Biochemist: Two sequences open the discussion. The target is an Hsp20/alpha crystallin family protein from Halobacteria, possibly one domain of it: MPSTAPQTFSLPTRVVHEPEADRFSVVVETRGATLEDITVAVGSQTIRLEVDGLMQHVDEFVPPSPERSFGDDRQAHYHNGILTISVETVPRRD
The starting binder is a nanobody: QVQLQESGGGLVQPGGSLRLSCAASGTISLFNEMGWYRQAPGKERELVASITRGGRATYAESVEGRFTISRDNVKNTLYLQMNSLKPEDTAMYYCRDEFLGSWGQGTQVTVSS

Modelled complex:
Amino acid sequence: MPSTAPQTFSLPTRVVHEPEADRFSVVVETRGATLEDITVAVGSQTIRLEVDGLMQHVDEFVPPSPERSFGDDRQAHYHNGILTISVETVPRRD
Amino acid sequence: QVQLQESGGGLVQPGGSLRLSCAASGTISLFNEMGWYRQAPGKERELVASITRGGRATYAESVEGRFTISRDNVKNTLYLQMNSLKPEDTAMYYCRDEFLGSWGQGTQVTVSS
Repeated sequence: MPSTAPQTFSLPTRVVHEPEADRFSVVVETRGATLEDITVAVGSQTIRLEVDGLMQHVDEFVPPSPERSFGDDRQAHYHNGILTISVETVPRRD
Repeated sequence: QVQLQESGGGLVQPGGSLRLSCAASGTISLFNEMGWYRQAPGKERELVASITRGGRATYAESVEGRFTISRDNVKNTLYLQMNSLKPEDTAMYYCRDEFLGSWGQGTQVTVSS
């Protein structure tokens, strides 16, 4: 297992999985980050979030089960310091 | 959806330089990380460099110090400055929007004497 860094900093985050809608959502309070401080990358097995405010903050989110992957329908919204990332989940294909 | 179009590839001698561009159009994400990848014949596509929206760059070890990634968020254009090119850099180069998962069509870089 990879070790965590001793100085990890977590932003308040809520994960919402809606299996009947095939949606996976992450809601993050960024503590007032600007738009240019926020970067999101989505792979089939990871959502990676970086927030580069006073401290760099990096989080990763995985699909809700080993049989699912993140799909191509991807949206993100930022309003009043709240970042919402919404991604389709699809059956995993290897 | 986003459309990505690479340009700037070509034939160059060892030690030469090229600058690649990737123009993004259509639906453009405000939060995207962007990346350059390359694929040589018979090899797997590999990450060359990536850049956050705020400009923080990460490089593959094999290109660090020779390549520079940059982006212009007003023009929605991604760049790769490639200096001190080696024959091992010969590949098809692709840009990618890391949020949307979209790829460009690629631009060929060939380094030979």
Numbering simply runs along each chain. Where do the two meet?

Structural biologist: Mostly on target strands, around Ile38 to Val42 and Arg74 to Tyr78, with Leu35 and Glu36 beside them. The binder's CDR1 lays Phe31 across Leu35, Ile38, Val40, Ala76, Tyr78 and Leu83, while Glu33 forms a salt bridge with Arg48. In CDR2, Arg56 pairs with the target's Glu50 and Asp52. In CDR3, Phe99 covers Val40, Val42 and the Arg74 to Ala76 stretch. Every structure and every ranking here is a model's computed estimate, not a measurement.

Biochemist: The first candidate carries G101Y, near the end of CDR3. What does a large aromatic do there?

Structural biologist: Predicted affinity falls sharply, so the starting design remains the running best. Gly101 only grazes the target's Arg74, and with Tyr101 the model finds no placement it trusts. A likely reason is size: a bulky ring replaces a residue with no side chain.

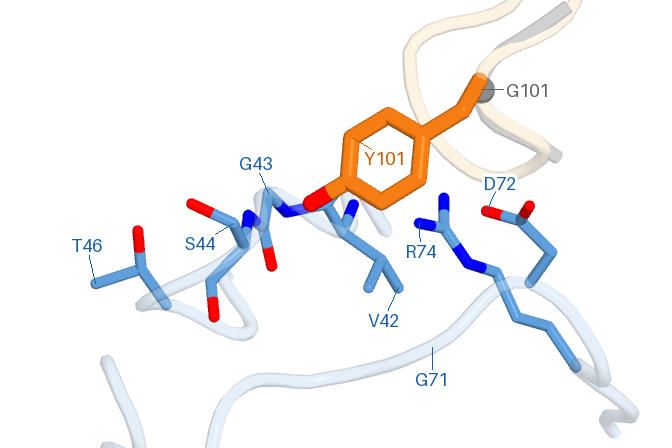
G101Y laid onto the earlier design's pose, with the old residue in gray, the new side chain in orange and target residues including Val42, Asp72 and Arg74 in blue. Each close-up shows one of several predicted models, with close polar atoms joined by dashes; the description keeps to bonds found in a majority of the models.

Biochemist: Now F31M + E98D + F99I, which touches CDR1 and CDR3 together. How does it fare?

Structural biologist: It is predicted to diminish binding by a wide margin, and the running best stands. Phe31 and Phe99 both cover nonpolar target residues, while Glu98 pairs backbone to backbone with Val42. The new contacts can't be read with confidence. Losing two aromatic rings may matter, but nothing here separates the three mutations.

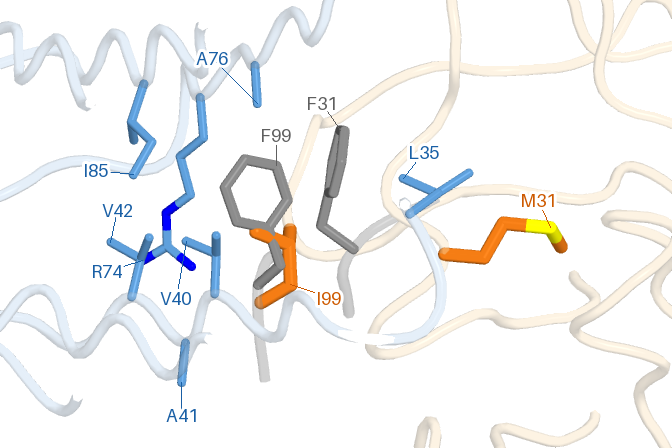
F31M and F99I in close-up, with target residues including Leu35, Val40, Val42 and Ala76.

Biochemist: R56Y, in CDR2, trades a positive charge for an aromatic ring. What is the outcome?

Structural biologist: Predicted affinity falls, though less steeply, and the running best keeps Arg56. That arginine forms a salt bridge with the target's Glu50 and Asp52. Tyrosine has no positive charge to offer these acids, which plausibly accounts for the drop, although the modelled pose is too uncertain to show what Tyr56 does.

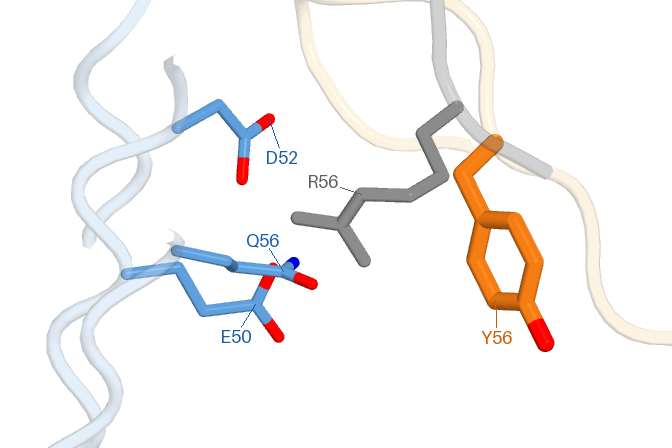
R56Y in close-up, with the target's Glu50, Asp52 and Gln56.

Biochemist: The next candidate combines F31M + T52D + F99Y, spanning all three loops.

Structural biologist: A large predicted loss of binding, so nothing is carried forward. Before the change, Thr52 rests on the target's Thr39, and the two phenylalanines cover the nonpolar strands. Afterwards no reliable contacts emerge. With three mutations made at once, the blame can't be assigned.

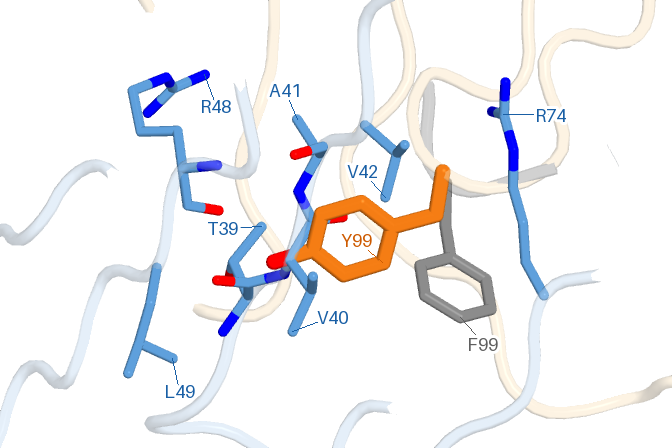
F99Y from this candidate, laid onto the earlier design's pose, with target residues including Val40, Val42 and Arg74.

Biochemist: F99Q stands alone, so it tests that CDR3 position directly. Does a polar, uncharged side chain serve?

Structural biologist: Predicted affinity falls, and Phe99 stays in the running best. Phe99 packs against Val40, Val42, Arg74, Gln75 and Ala76, and its backbone hydrogen-bonds to Arg74. Glutamine is probably too polar for the nonpolar part of that surface. Its own contacts remain unresolved.

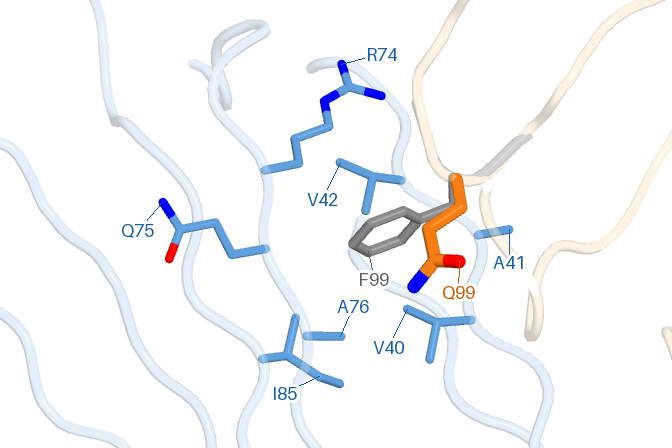
F99Q laid onto the earlier design's pose, with target residues including Val40, Val42, Arg74 and Ala76.

Biochemist: And E33Q + E98N + F99E?

Structural biologist: Binding is predicted to weaken greatly, leaving the running best as it was. E33Q removes the charge that pairs with the target's Arg48, and F99E places a charge where a ring covered valines. Either could hurt, but the three changes arrive together and the model commits to no pose.

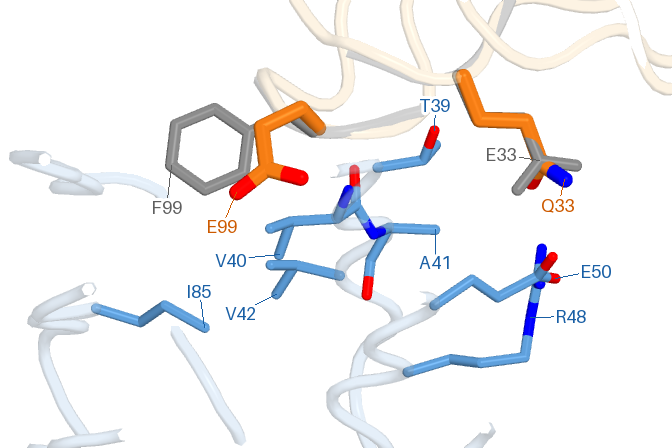
E33Q and F99E laid onto the earlier design's pose, with target residues including Val40, Val42, Arg48 and Glu50.

Biochemist: F31K puts a positive charge at the CDR1 position that covers so much of the site. What follows?

Structural biologist: Predicted affinity drops heavily, and Phe31 is retained. It sits among the target's Leu35, Ile38, Val40, Ala76, Tyr78 and Leu83, a largely nonpolar patch. A charged lysine is likely a poor match for it, though no dependable pose shows where Lys31 goes.

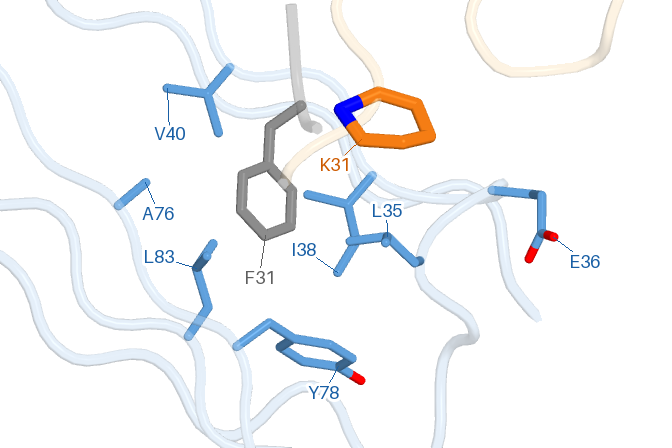
F31K in close-up, with target residues including Leu35, Ile38, Val40, Tyr78 and Leu83.

Biochemist: Another CDR1 set: I28V + L30R + E33L. One mutation adds a charge and another removes one.

Structural biologist: Predicted affinity rises, and this candidate becomes the running best. Residue 28 has no steady target contact before or after, and Arg30 still rests on Leu35, as Leu30 did. Leu33 gives up the salt bridge with Arg48 but now packs on both Thr39 and Ala41. That nonpolar contact may help, yet the gain belongs to the set, not to any one member.

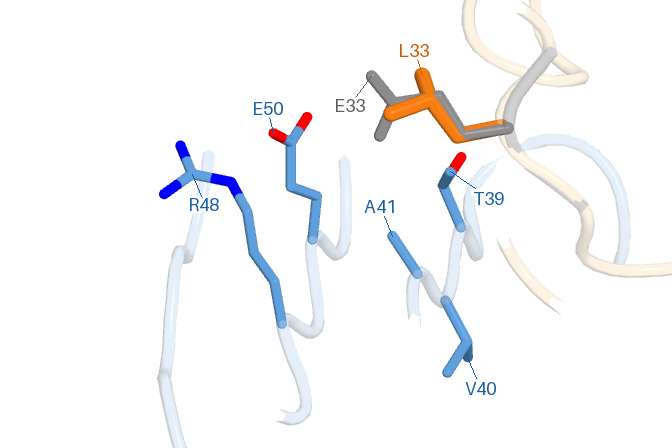
E33L in close-up, with the target's Thr39, Val40, Ala41, Arg48 and Glu50.

Biochemist: From that new background, L33N changes residue 33 by itself.

Structural biologist: It is predicted to diminish binding strongly, so Leu33 stays. Asparagine is polar and probably suits the target's Ala41 less well than leucine does. The model gives no trustworthy contacts for Asn33.

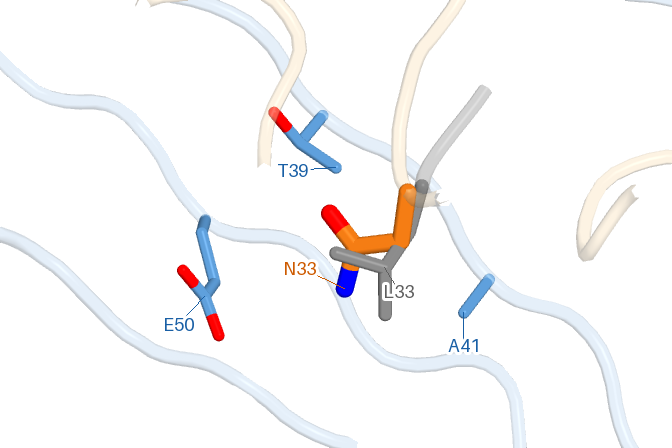
L33N laid onto the earlier design's pose, with the target's Thr39, Ala41 and Glu50.

Biochemist: T52A trims a small polar side chain in CDR2. Does the hydroxyl matter?

Structural biologist: Hardly, by this estimate: predicted affinity is essentially unchanged, and the running best keeps Thr52. Both Thr52 and Ala52 pack on the target's Thr39, so the hydroxyl seems to add little.

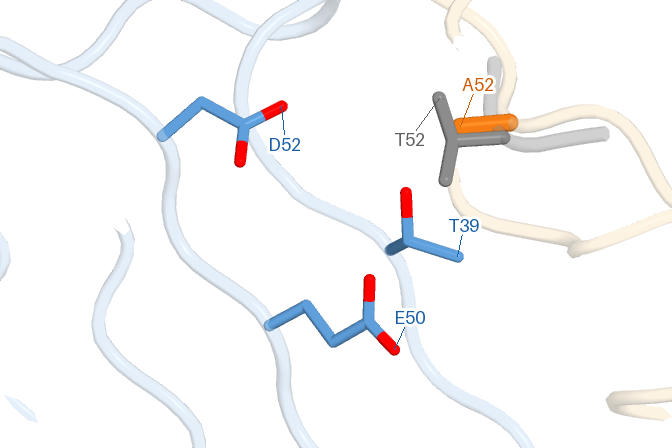
T52A in close-up, with the target's Thr39, Glu50 and Asp52.

Biochemist: One position along is R53V, which swaps a long charged side chain for a compact nonpolar one.

Structural biologist: This is predicted to boost binding, and Val53 enters the running best. Arg53 makes only slight contact with the target's Glu36 and Thr39. Val53 packs on both, and its backbone hydrogen-bonds to Thr39. Elsewhere, Leu33 gains a backbone pairing with Val40, while Phe31 loses its packing on Val40 and Leu83. The closer fit of a compact side chain probably outweighs that loss.

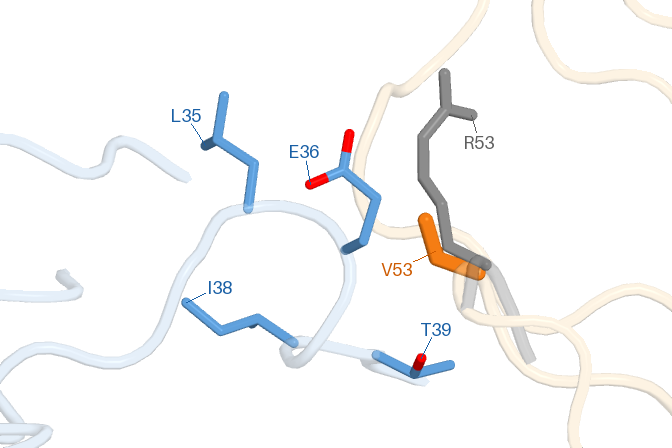
R53V in close-up, with the target's Leu35, Glu36, Ile38 and Thr39.

Biochemist: F99Y now appears without companions, adding just one hydroxyl to the ring.

Structural biologist: Predicted affinity falls by a large margin, and Phe99 remains. The contacts alone don't foretell this. Tyr99 still packs on Val40, Val42 and Arg74, and its side chain gains hydrogen bonds to the backbone of Arg74, Gln75 and Ala76. It does lose its packing on Gln75 and Ala76. Perhaps placing a polar hydroxyl in this surface costs more than the new bonds return.

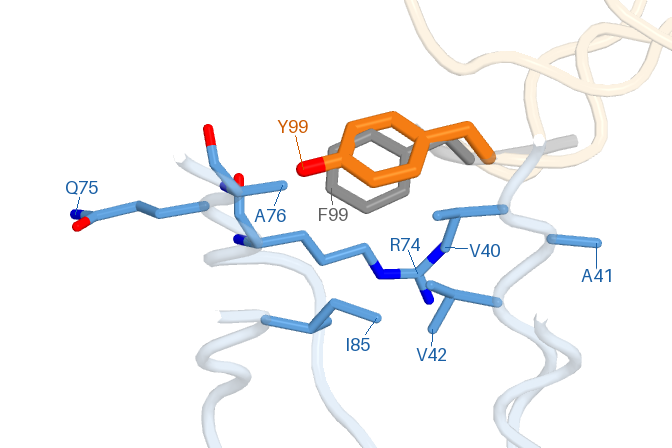
F99Y in close-up, with target residues including Val40, Val42, Arg74, Gln75 and Ala76.

Biochemist: N32S, back in CDR1, is a modest polar-to-polar change.

Structural biologist: Predicted affinity rises, and Ser32 joins the running best. Before and after, residue 32 only skims the target's Thr39 and Val40, so the listed contacts don't explain the gain.

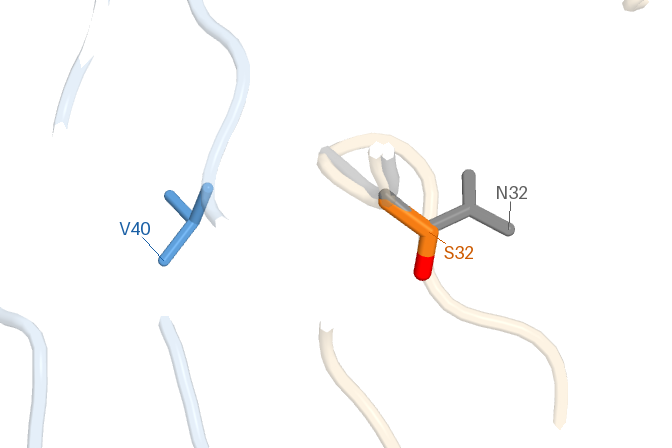
N32S in close-up, with the target's Val40.

Biochemist: V53D returns to CDR2 with a negative charge.

Structural biologist: Predicted affinity falls steeply, and Val53 holds its place. It packs beside the target's Glu36, so an aspartate there would bring two negative charges close together, a plausible source of the loss. The pose itself is unreliable.

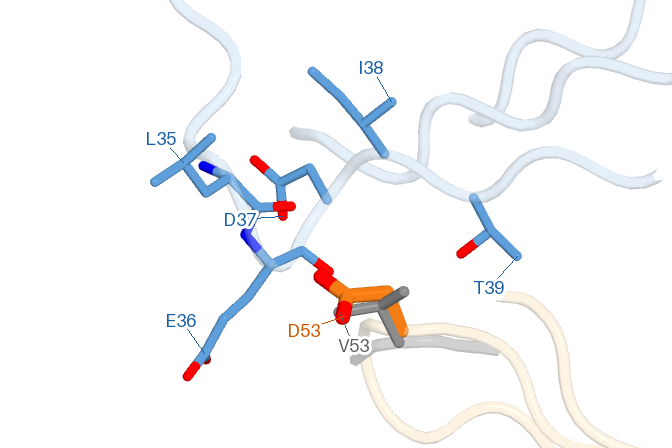
V53D laid onto the earlier design's pose, with target residues including Leu35, Glu36 and Thr39.

Biochemist: F31I + V53R + F99L replaces both phenylalanines and restores the original Arg53.

Structural biologist: It is predicted to diminish binding greatly, so none of the three is kept. Ile31 keeps its backbone pairing with Val40 but packs only on Leu83. Leu99 holds Val40 and Ala76 while losing Val42, Arg74 and Gln75. Arg53, by contrast, gains contact with Leu35 and keeps Glu36. Reduced nonpolar coverage may drive the fall, but the shares can't be separated.

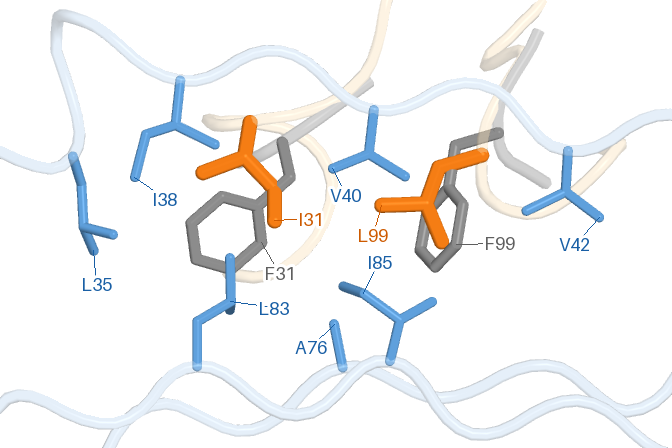
F31I and F99L in close-up, with target residues including Leu35, Val40, Val42, Ala76 and Leu83.

Biochemist: F99M keeps residue 99 nonpolar but removes the ring.

Structural biologist: Predicted affinity barely moves, and the running best keeps Phe99. Met99 packs on Val40, Gln75 and Ala76 and retains the backbone bond to Arg74, though it no longer packs on Val42 or Arg74. A flexible nonpolar side chain apparently substitutes well for the ring.

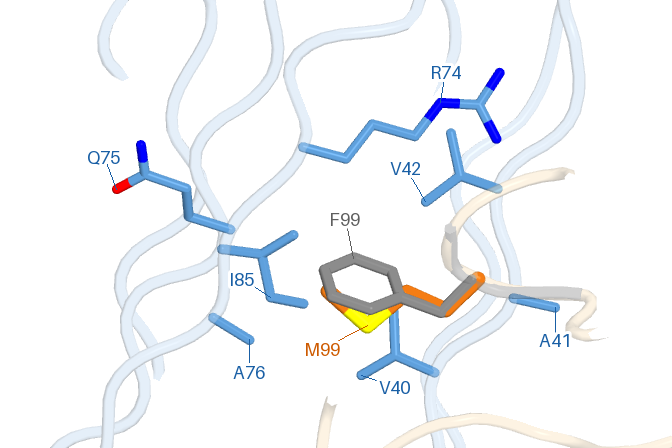
F99M in close-up, with target residues including Val40, Val42, Arg74, Gln75 and Ala76.

Biochemist: And T52Y + V53I + G101P?

Structural biologist: Predicted affinity falls far, and the running best is unchanged. Thr52 and Val53 both pack on the target's Thr39, and Gly101 lightly touches Arg74. No confident arrangement replaces those contacts, and the three effects can't be told apart.

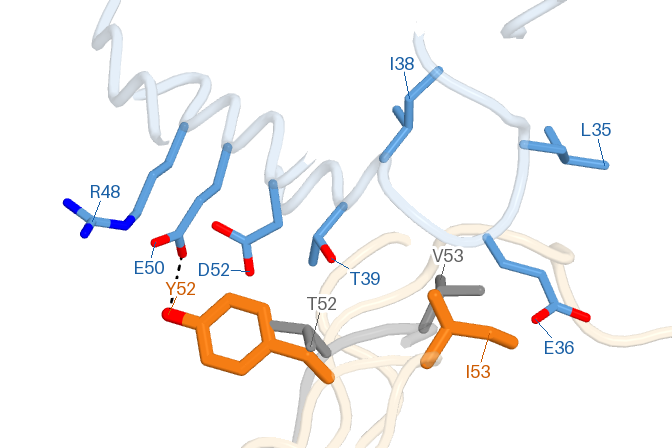
T52Y and V53I in close-up, with target residues including Glu36, Thr39, Arg48 and Glu50.

Biochemist: Which design stands at the end?

Structural biologist: The starting nanobody with I28V + L30R + N32S + E33L + R53V, whose predicted affinity is far above the start's: QVQLQESGGGLVQPGGSLRLSCAASGTVSRFSLMGWYRQAPGKERELVASITVGGRATYAESVEGRFTISRDNVKNTLYLQMNSLKPEDTAMYYCRDEFLGSWGQGTQVTVSS

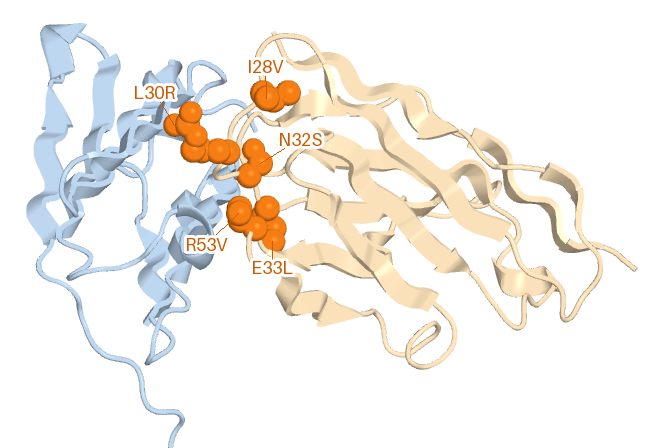
The whole final complex, with the target in pale blue, the binder in pale orange and the side chains that differ from the start as orange spheres.

Biochemist: What, then, does this target want from a binder?

Structural biologist: The predictions favor nonpolar side chains over the strands. At 99, Phe and Met rank alike, whereas Gln and especially Tyr rank lower. At 31, Phe is favored and Lys strongly disfavored; Met and Ile appear only in combinations that lose. Leu at 33 is clearly preferred to Asn, though its advantage over Glu was never isolated.

In CDR2, Val53 is favored over Arg, and Asp there is best avoided beside the target's Glu36. Arg56 should keep its positive charge for Glu50 and Asp52. Residue 52 accepts Thr or Ala, while Asp and Tyr remain unresolved. Gly101 is best left small, since Tyr alone costs a great deal. Ser32 is favored without a clear reason, and the separate worth of Val28 and Arg30 is unknown. Glu98 offers a backbone pairing with Val42, but its side chain was never tested alone.